Client: The target is a flavin reductase-like protein from Eubacteriales.
Target sequence: MNYDGLSKLGYGVYLVGAPDGKGGGNALLANLVMQVSSEPLMACVCIGKENLTHDQIAAAGKFNISVVGEMADMEFLQLFGFSSGRDTDKLAQTENRDYNGFPTVVQNCVALLECEVTGQTDCGASTVYFANVLSTRTLAPGKAMTSAYYHDVMEGKASQKAPAWAARYEK
Starting minibinder: MSEKLRKKKEKFAIMFLHYLLEMPPEADEEDAKKLVRAFEEVLAAEDEEEFEKRKKKFKEAQRELTRKYYLRQ

Modelled complex:
Amino acid sequence: MNYDGLSKLGYGVYLVGAPDGKGGGNALLANLVMQVSSEPLMACVCIGKENLTHDQIAAAGKFNISVVGEMADMEFLQLFGFSSGRDTDKLAQTENRDYNGFPTVVQNCVALLECEVTGQTDCGASTVYFANVLSTRTLAPGKAMTSAYYHDVMEGKASQKAPAWAARYEK
Amino acid sequence: MSEKLRKKKEKFAIMFLHYLLEMPPEADEEDAKKLVRAFEEVLAAEDEEEFEKRKKKFKEAQRELTRKYYLRQ
Repeated sequence: MNYDGLSKLGYGVYLVGAPDGKGGGNALLANLVMQVSSEPLMACVCIGKENLTHDQIAAAGKFNISVVGEMADMEFLQLFGFSSGRDTDKLAQTENRDYNGFPTVVQNCVALLECEVTGQTDCGASTVYFANVLSTRTLAPGKAMTSAYYHDVMEGKASQKAPAWAARYEK
Repeated sequence: MSEKLRKKKEKFAIMFLHYLLEMPPEADEEDAKKLVRAFEEVLAAEDEEEFEKRKKKFKEAQRELTRKYYLRQ
């Protein structure tokens, strides 16, 4: 199959966070986040089933979205891309605050959304979680990072060869 | 100056421009001056080692200002 058309889809860069079940939090670097409704205010996230964050969202019924800003550097992004088996440790290495009842990354992010799951849909290798957006807030001035910015300006080398763009941020 | 250093400075300046455009109008003038001075020091770096060192100092100042106006309310 020719996947070139999929590379034309535009994405942001986000950290999707959830309670870790141990009184702390976890975060996953992700692209597949979008607002799905203005009334009620709703968003969704698409999370690969192999990610610990997938199970943490399912168990907690909630998650937070930290919108990564252009101030983030490759070292920061790589922390979340290389530590998949130790997700709790990577969040503890960052500036974080409690939102929605669990520690959430605020470092290098321009906005934060607190979300409560209302439903989910099985998408084979992933799950889409639908959620009410309980609150939004600005965390810093500056522009949100896009996948285009990551590749064109930061010269990021995360592979775009995978059929699902979220997979390149799971590692 | 090398092309690699020039590109790094251009990327850095774009990020800061976007940051400044969204700074709150009520930001204290001395806070803004301090951040601009740190930015100017980064642009004045003559090699990549000095650029990275000064950028780290700038990022610390940027984070302090972010905490003051966005994270401590």

Consultant: All structures and binding effects here are model predictions, so experiments could show something different.

Client: The first step changes binder arginine 67 to alanine and tyrosine 70 to phenylalanine. Arg67 salt-bridges target Glu95 near the like-charged Arg97, while Tyr70 lies against target Thr138 through Pro141. Keep, cut, or indifferent?

Consultant: Indifferent; predicted binding is about flat, so the starting design remains the incumbent. The variant's placement is uncertain. Phenylalanine may preserve the ring's packing, while alanine may shed attraction and repulsion together.

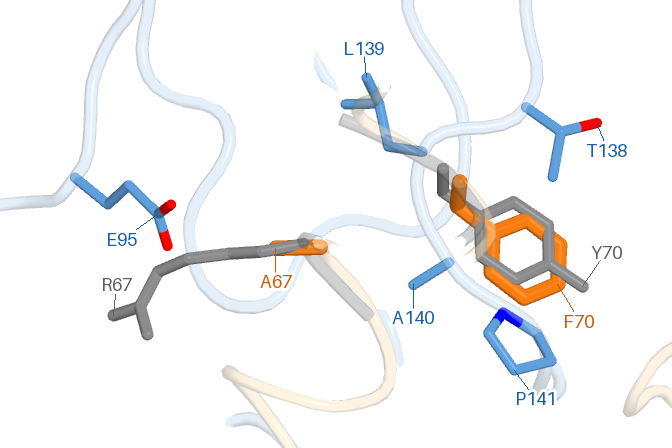
Binder tyrosine 70 to phenylalanine and arginine 67 to alanine, with old side chains gray, new ones orange, and target Glu95 and Thr138 through Pro141 blue. Here and below, any dashes link polar atoms that lie close in one sampled model; only those that persist from model to model count as bonds in the text.

Client: Next, binder tyrosine 19 to asparagine, arginine 63 to glutamine and tyrosine 70 to arginine. Tyr19 rests on target Pro141, Arg63 meets target Glu95 and Gln107, and Tyr70 covers target residues 138 to 141. Briefly, the effect?

Consultant: They impair predicted binding. No reliable pose emerges, but removing aromatic rings and a salt bridge together could explain it.

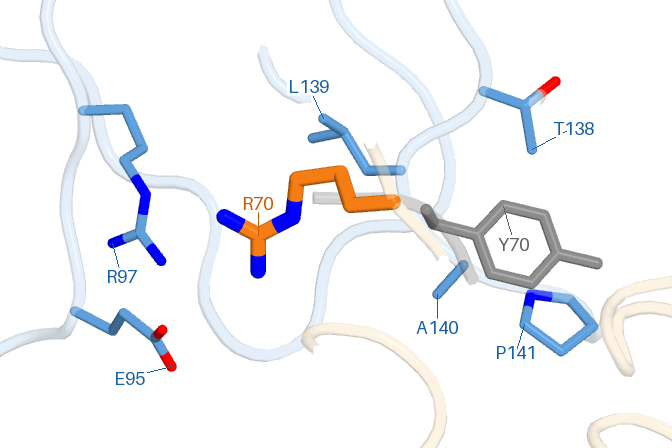
Binder tyrosine 70 to arginine, overlaid on the earlier pose, near target Glu95, Arg97 and Thr138 through Pro141.

Client: Characterise the outcome of binder threonine 66 to methionine, arginine 67 to lysine and tyrosine 70 to threonine. The old residues touch target Ala140, Glu95 and the 138 to 141 stretch, respectively.

Consultant: Impaired binding, as modelled, with the new contacts unresolved. Threonine is probably too small to replace the tyrosine ring, though either companion mutation could contribute.

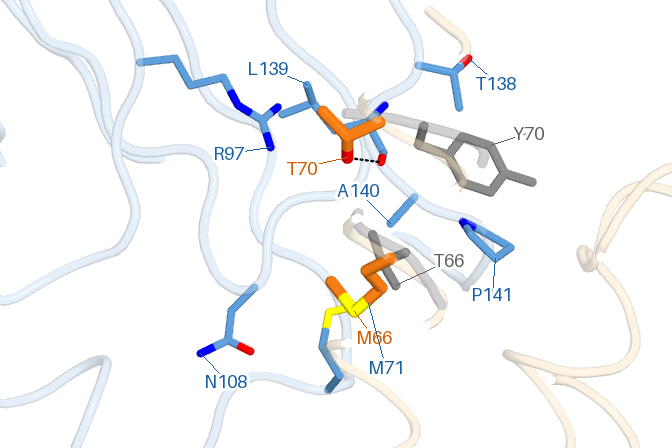
Binder tyrosine 70 to threonine and threonine 66 to methionine, near target Thr138 through Pro141.

Client: Take binder arginine 63 to tryptophan and tyrosine 70 to leucine. Arg63 pairs with target Glu95, and Tyr70 spans the same target stretch. Would this variant be preferred over the incumbent?

Consultant: No, the incumbent is predicted to bind better. Without a dependable pose I can only infer why: tryptophan cannot form the salt bridge, and leucine lacks a flat aromatic face.

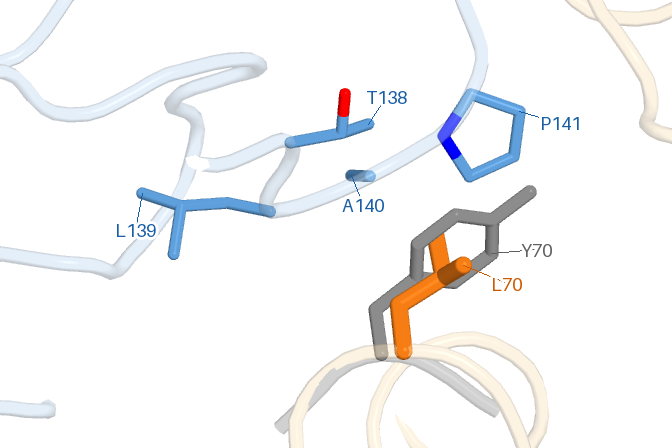
Binder tyrosine 70 to leucine, beside target Thr138 through Pro141.

Client: Give me a call on binder lysine 11 to arginine and tyrosine 19 to phenylalanine, both in the first helix. Lys11 touches target Val153, and Tyr19 touches target Pro141.

Consultant: Keep; predicted binding improves, making this the incumbent. Arg11 reaches target Tyr149 as well as Val153, and Phe19 stays on Pro141. Binder Arg67 also no longer sits close to target Arg97. Arginine's broader tip may add packing, and the tyrosine hydroxyl seems dispensable, but neither mutation can take sole credit.

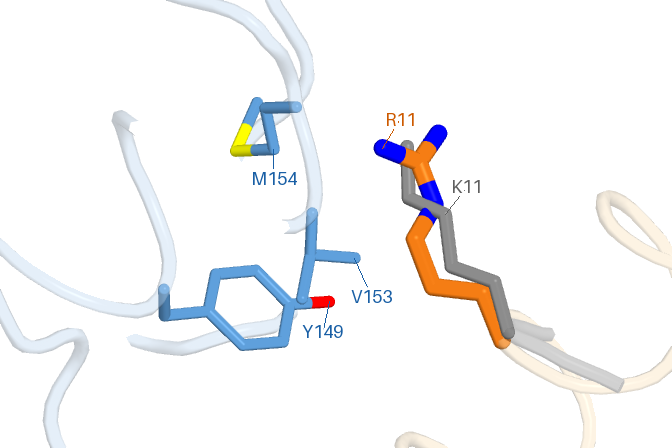
Binder lysine 11 to arginine, beside target Tyr149, Val153 and Met154.

Client: Now binder glutamate 22 to methionine, lysine 59 to arginine and tyrosine 70 to serine. Glu22 hydrogen-bonds to the target's Gly142 backbone, Lys59 engages its Asp73 and Met71 backbone, and Tyr70 covers its residues 138 to 141. What happens to binding?

Consultant: The prediction falls sharply, and the variant has no trustworthy placement. Methionine cannot reproduce glutamate's hydrogen bond and serine gives up the ring, so the losses may compound.

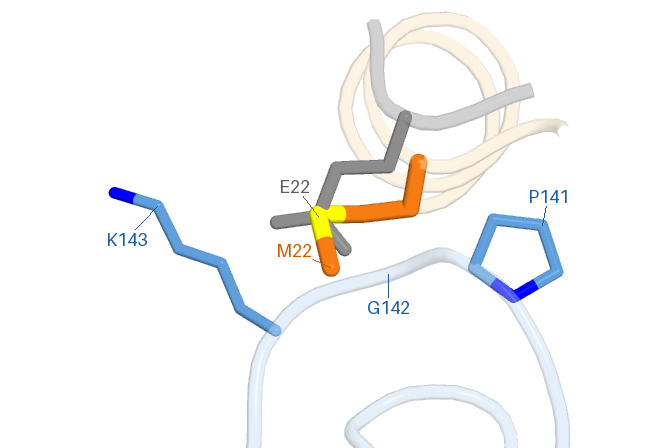
Binder glutamate 22 to methionine, overlaid on the earlier pose, beside target Pro141, Gly142 and Lys143.

Client: Characterise binder phenylalanine 19 to valine with arginine 67 to glutamine. Phe19 sits on target Pro141, and Arg67 salt-bridges target Glu95.

Consultant: Weaker predicted binding, with no clear pose. Since an earlier variant tolerates alanine at 67, I suspect valine, which may be too short to cover the proline.

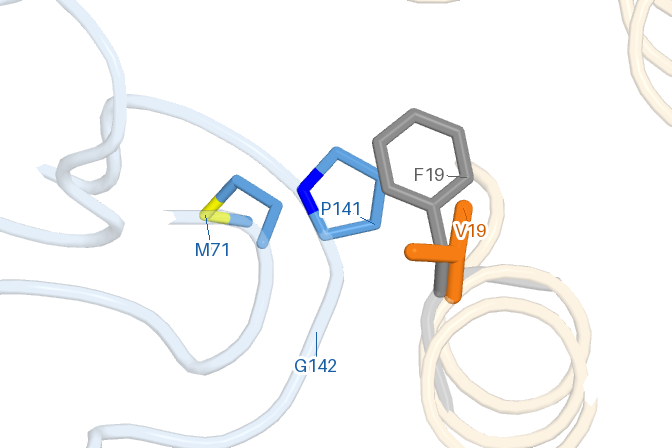
Binder phenylalanine 19 to valine, near target Met71, Pro141 and Gly142.

Client: Consider binder arginine 67 to glycine, tyrosine 70 to leucine and leucine 71 to valine. Arg67 pairs with target Glu95, Tyr70 lies along target residues 138 to 141, and Leu71 starts out against target Val106 and Leu139. Would this beat the incumbent?

Consultant: No, the incumbent is expected to bind far better. The variant's contacts are uncertain. Glycine may loosen the binder's third helix just where the smaller side chains reduce its hydrophobic packing.

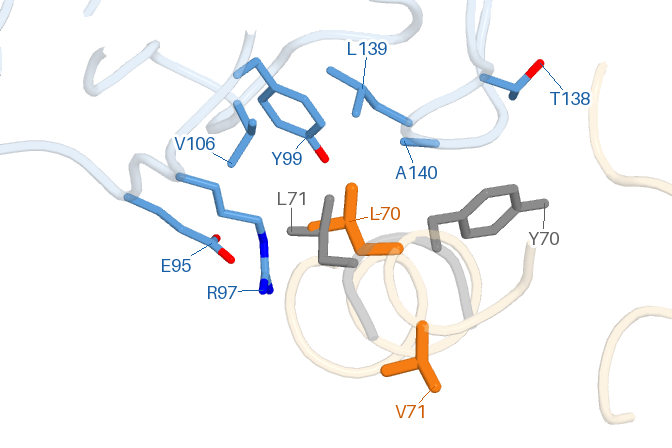
Binder tyrosine 70 to leucine and leucine 71 to valine, near target Val106 and Thr138 through Ala140.

Client: Your call on binder phenylalanine 19 to lysine alone, replacing the ring on target Pro141?

Consultant: Cut; predicted binding worsens greatly. No convincing pose results, but this step isolates position 19. Proline packs well against aromatic faces, and a flexible, charged chain is probably a poor substitute.

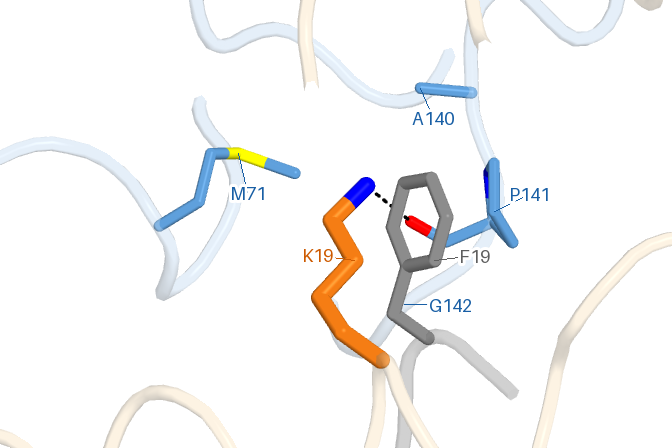
Binder phenylalanine 19 to lysine, near target Met71 and Ala140 through Gly142.

Client: Binder Gln62, in the third helix, only grazes target Met71. Briefly, glutamine 62 to tryptophan and binding?

Consultant: It impairs binding in the prediction and leaves the placement unsettled. The bulky ring may crowd the interface, though the contacts don't establish that.

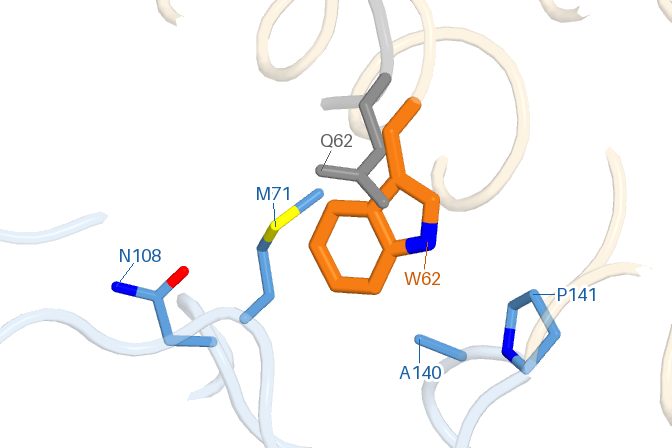
Binder glutamine 62 to tryptophan, near target Met71, Asn108, Ala140 and Pro141.

Client: Characterise binder methionine 15 to valine, phenylalanine 19 to asparagine and arginine 63 to histidine. In the incumbent, Met15 leans on target Glu70 and Met71, Phe19 on target Pro141, and Arg63 on target Gln107.

Consultant: Severely impaired predicted binding, without a reliable pose. Losing the ring at 19 again is a plausible cause, and the shorter residues at 15 and 63 may add to it.

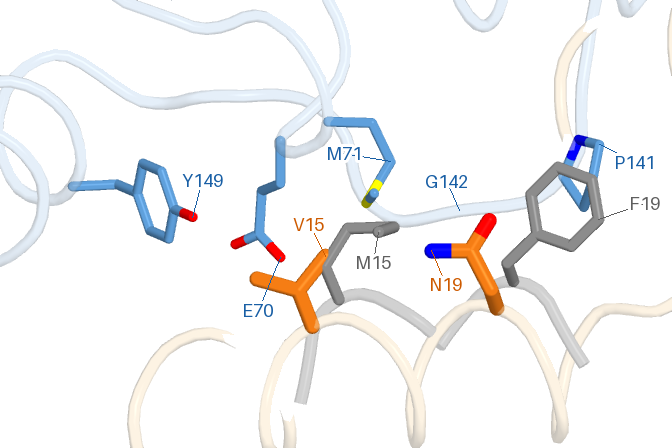
Binder methionine 15 to valine and phenylalanine 19 to asparagine, near target Glu70, Met71 and Pro141.

Client: Take binder methionine 15 to phenylalanine, lysine 59 to valine and tyrosine 70 to histidine. Met15 touches target Glu70 and Met71, Lys59 salt-bridges target Asp73, and Tyr70 covers target residues 138 to 141. Is the variant preferred?

Consultant: No, predictions favor the incumbent by a wide margin. The new contacts are unknown, but valine forfeits the salt bridge, histidine is smaller and more polar than tyrosine, and phenylalanine may fit less readily than flexible methionine.

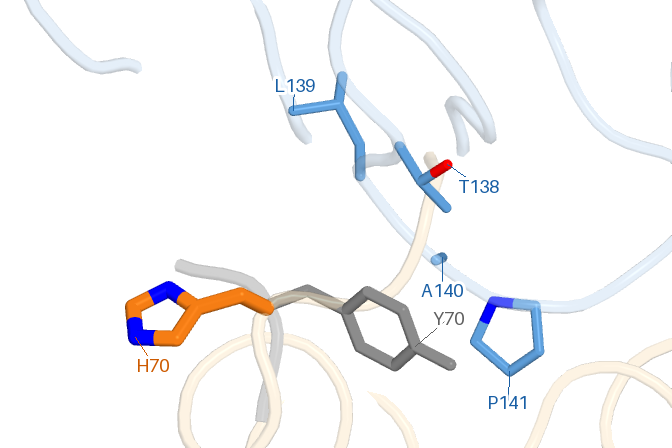
Binder tyrosine 70 to histidine, overlaid on the earlier pose, beside target Thr138 through Pro141.

Client: Binder Thr66 rests against target Ala140. Threonine 66 to isoleucine: keep, cut, or indifferent?

Consultant: Keep; computed binding improves, and this becomes the incumbent. Ile66 still touches Ala140. It retains threonine's branched shape without the hydroxyl, which probably suits alanine's nonpolar methyl group.

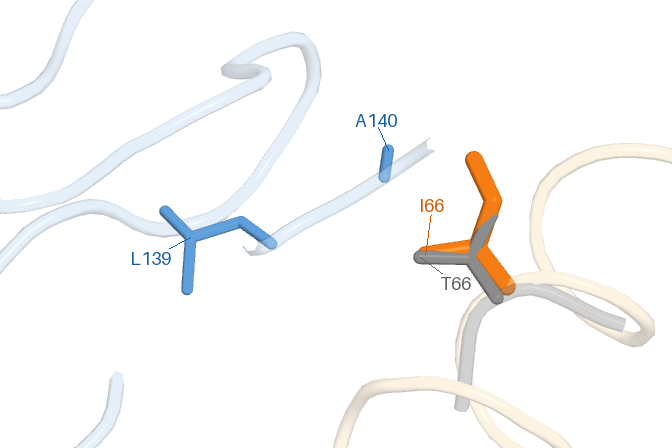
Binder threonine 66 to isoleucine, beside target Leu139 and Ala140.

Client: Next are binder isoleucine 14 to glutamine, methionine 23 to leucine and alanine 27 to valine. Loop residue Met23 brushes target Pro141, and the others have no consistent target contact. The effect, briefly?

Consultant: They improve predicted binding, and all three carry forward. Leu23 still only brushes Pro141, while Gln14 and Val27 make no lasting contact, so the contacts don't explain the gain.

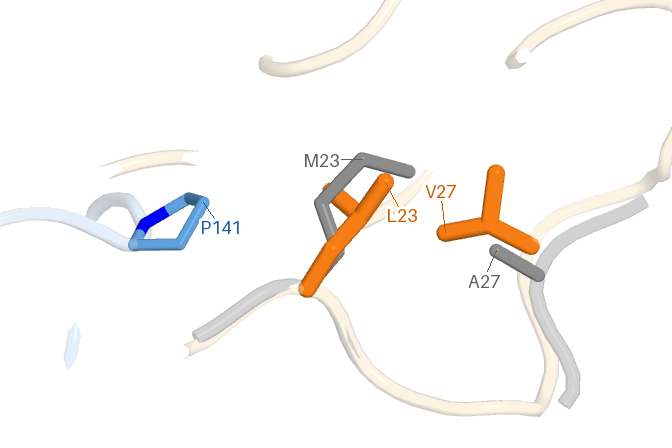
Binder methionine 23 to leucine and alanine 27 to valine, with target Pro141.

Client: Characterise binder arginine 72 to aspartate. Arg72 lies just past the third helix and has no stable partner on the target.

Consultant: Improved binding, as predicted, giving a new incumbent. Asp72 forms a salt bridge with target Arg97, so the charge reversal probably exploits a positive site that arginine could not. Binder Leu71 also gains packing against target Glu95 and Leu139, and binder Arg11 against target Met154.

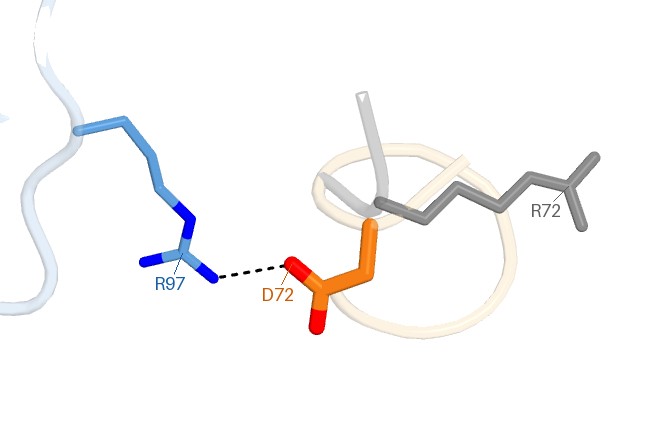
Binder arginine 72 to aspartate, beside target Arg97.

Client: Binder Leu71 now nestles against target Glu95, Val106 and Leu139. Would leucine 71 to arginine be preferred over the incumbent?

Consultant: No, the incumbent is predicted to bind much better. Arg71 merely skims target Arg97. Binder Asp72 loses its salt bridge to that residue, and binder Arg67 loses its packing on target Glu95. A positive charge probably suits neither the hydrophobic patch nor the neighboring arginine.

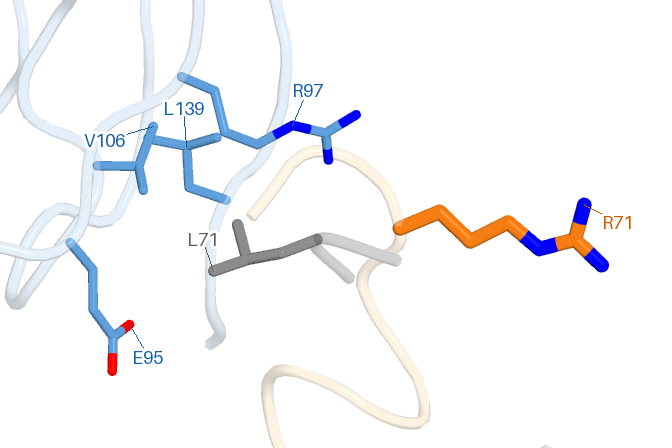
Binder leucine 71 to arginine, near target Glu95, Arg97, Val106 and Leu139.

Client: Which design comes out best overall?

Consultant: The one carrying Arg11, Gln14, Phe19, Leu23, Val27, Ile66 and Asp72. It is predicted to bind far better than the starting design, with a confidently modelled interface.
Final sequence: MSEKLRKKKERFAQMFLHFLLELPPEVDEEDAKKLVRAFEEVLAAEDEEEFEKRKKKFKEAQRELIRKYYLDQ

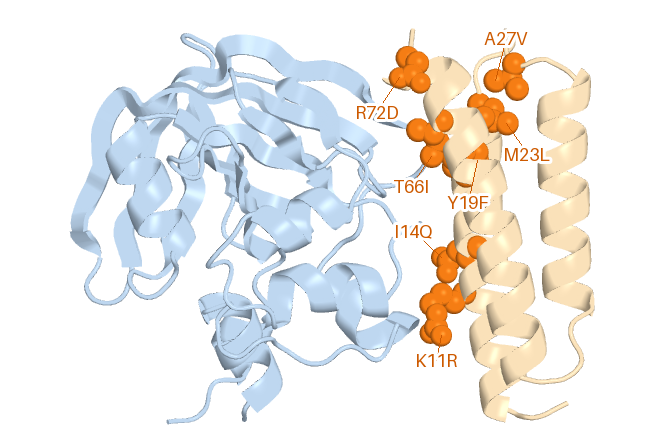
The final complex, with the target pale blue, the binder pale orange, and side chains that differ from the start as orange spheres.

Client: What does this target want from a binder?

Consultant: The predictions favor nonpolar packing along target Thr138 through Pro141: an aromatic ring at binder 19 on Pro141, isoleucine at 66 on Ala140, and tyrosine, or possibly phenylalanine, at 70 across the stretch. Binder Leu71 extends that packing to target Val106 and Leu139.

Around this core, they favor an acidic residue at binder 72 facing target Arg97. The best design also pairs binder Lys59 with target Asp73, and binder Arg63 and Arg67 with target Glu95, although Arg67 may be dispensable. On the first helix, Arg11 packs against target Val153 and Met154, Met15 against target Glu70 and Met71, and His18 and Glu22 hydrogen-bond to target Glu70 and the Gly142 backbone, respectively. These supporting positions are never varied alone, so their individual worth is less certain.

The predictions argue against lysine at binder 19, arginine at 71 and tryptophan at 62. On the evidence of combined mutations, they also disfavor small or polar replacements for the rings at 19 and 70.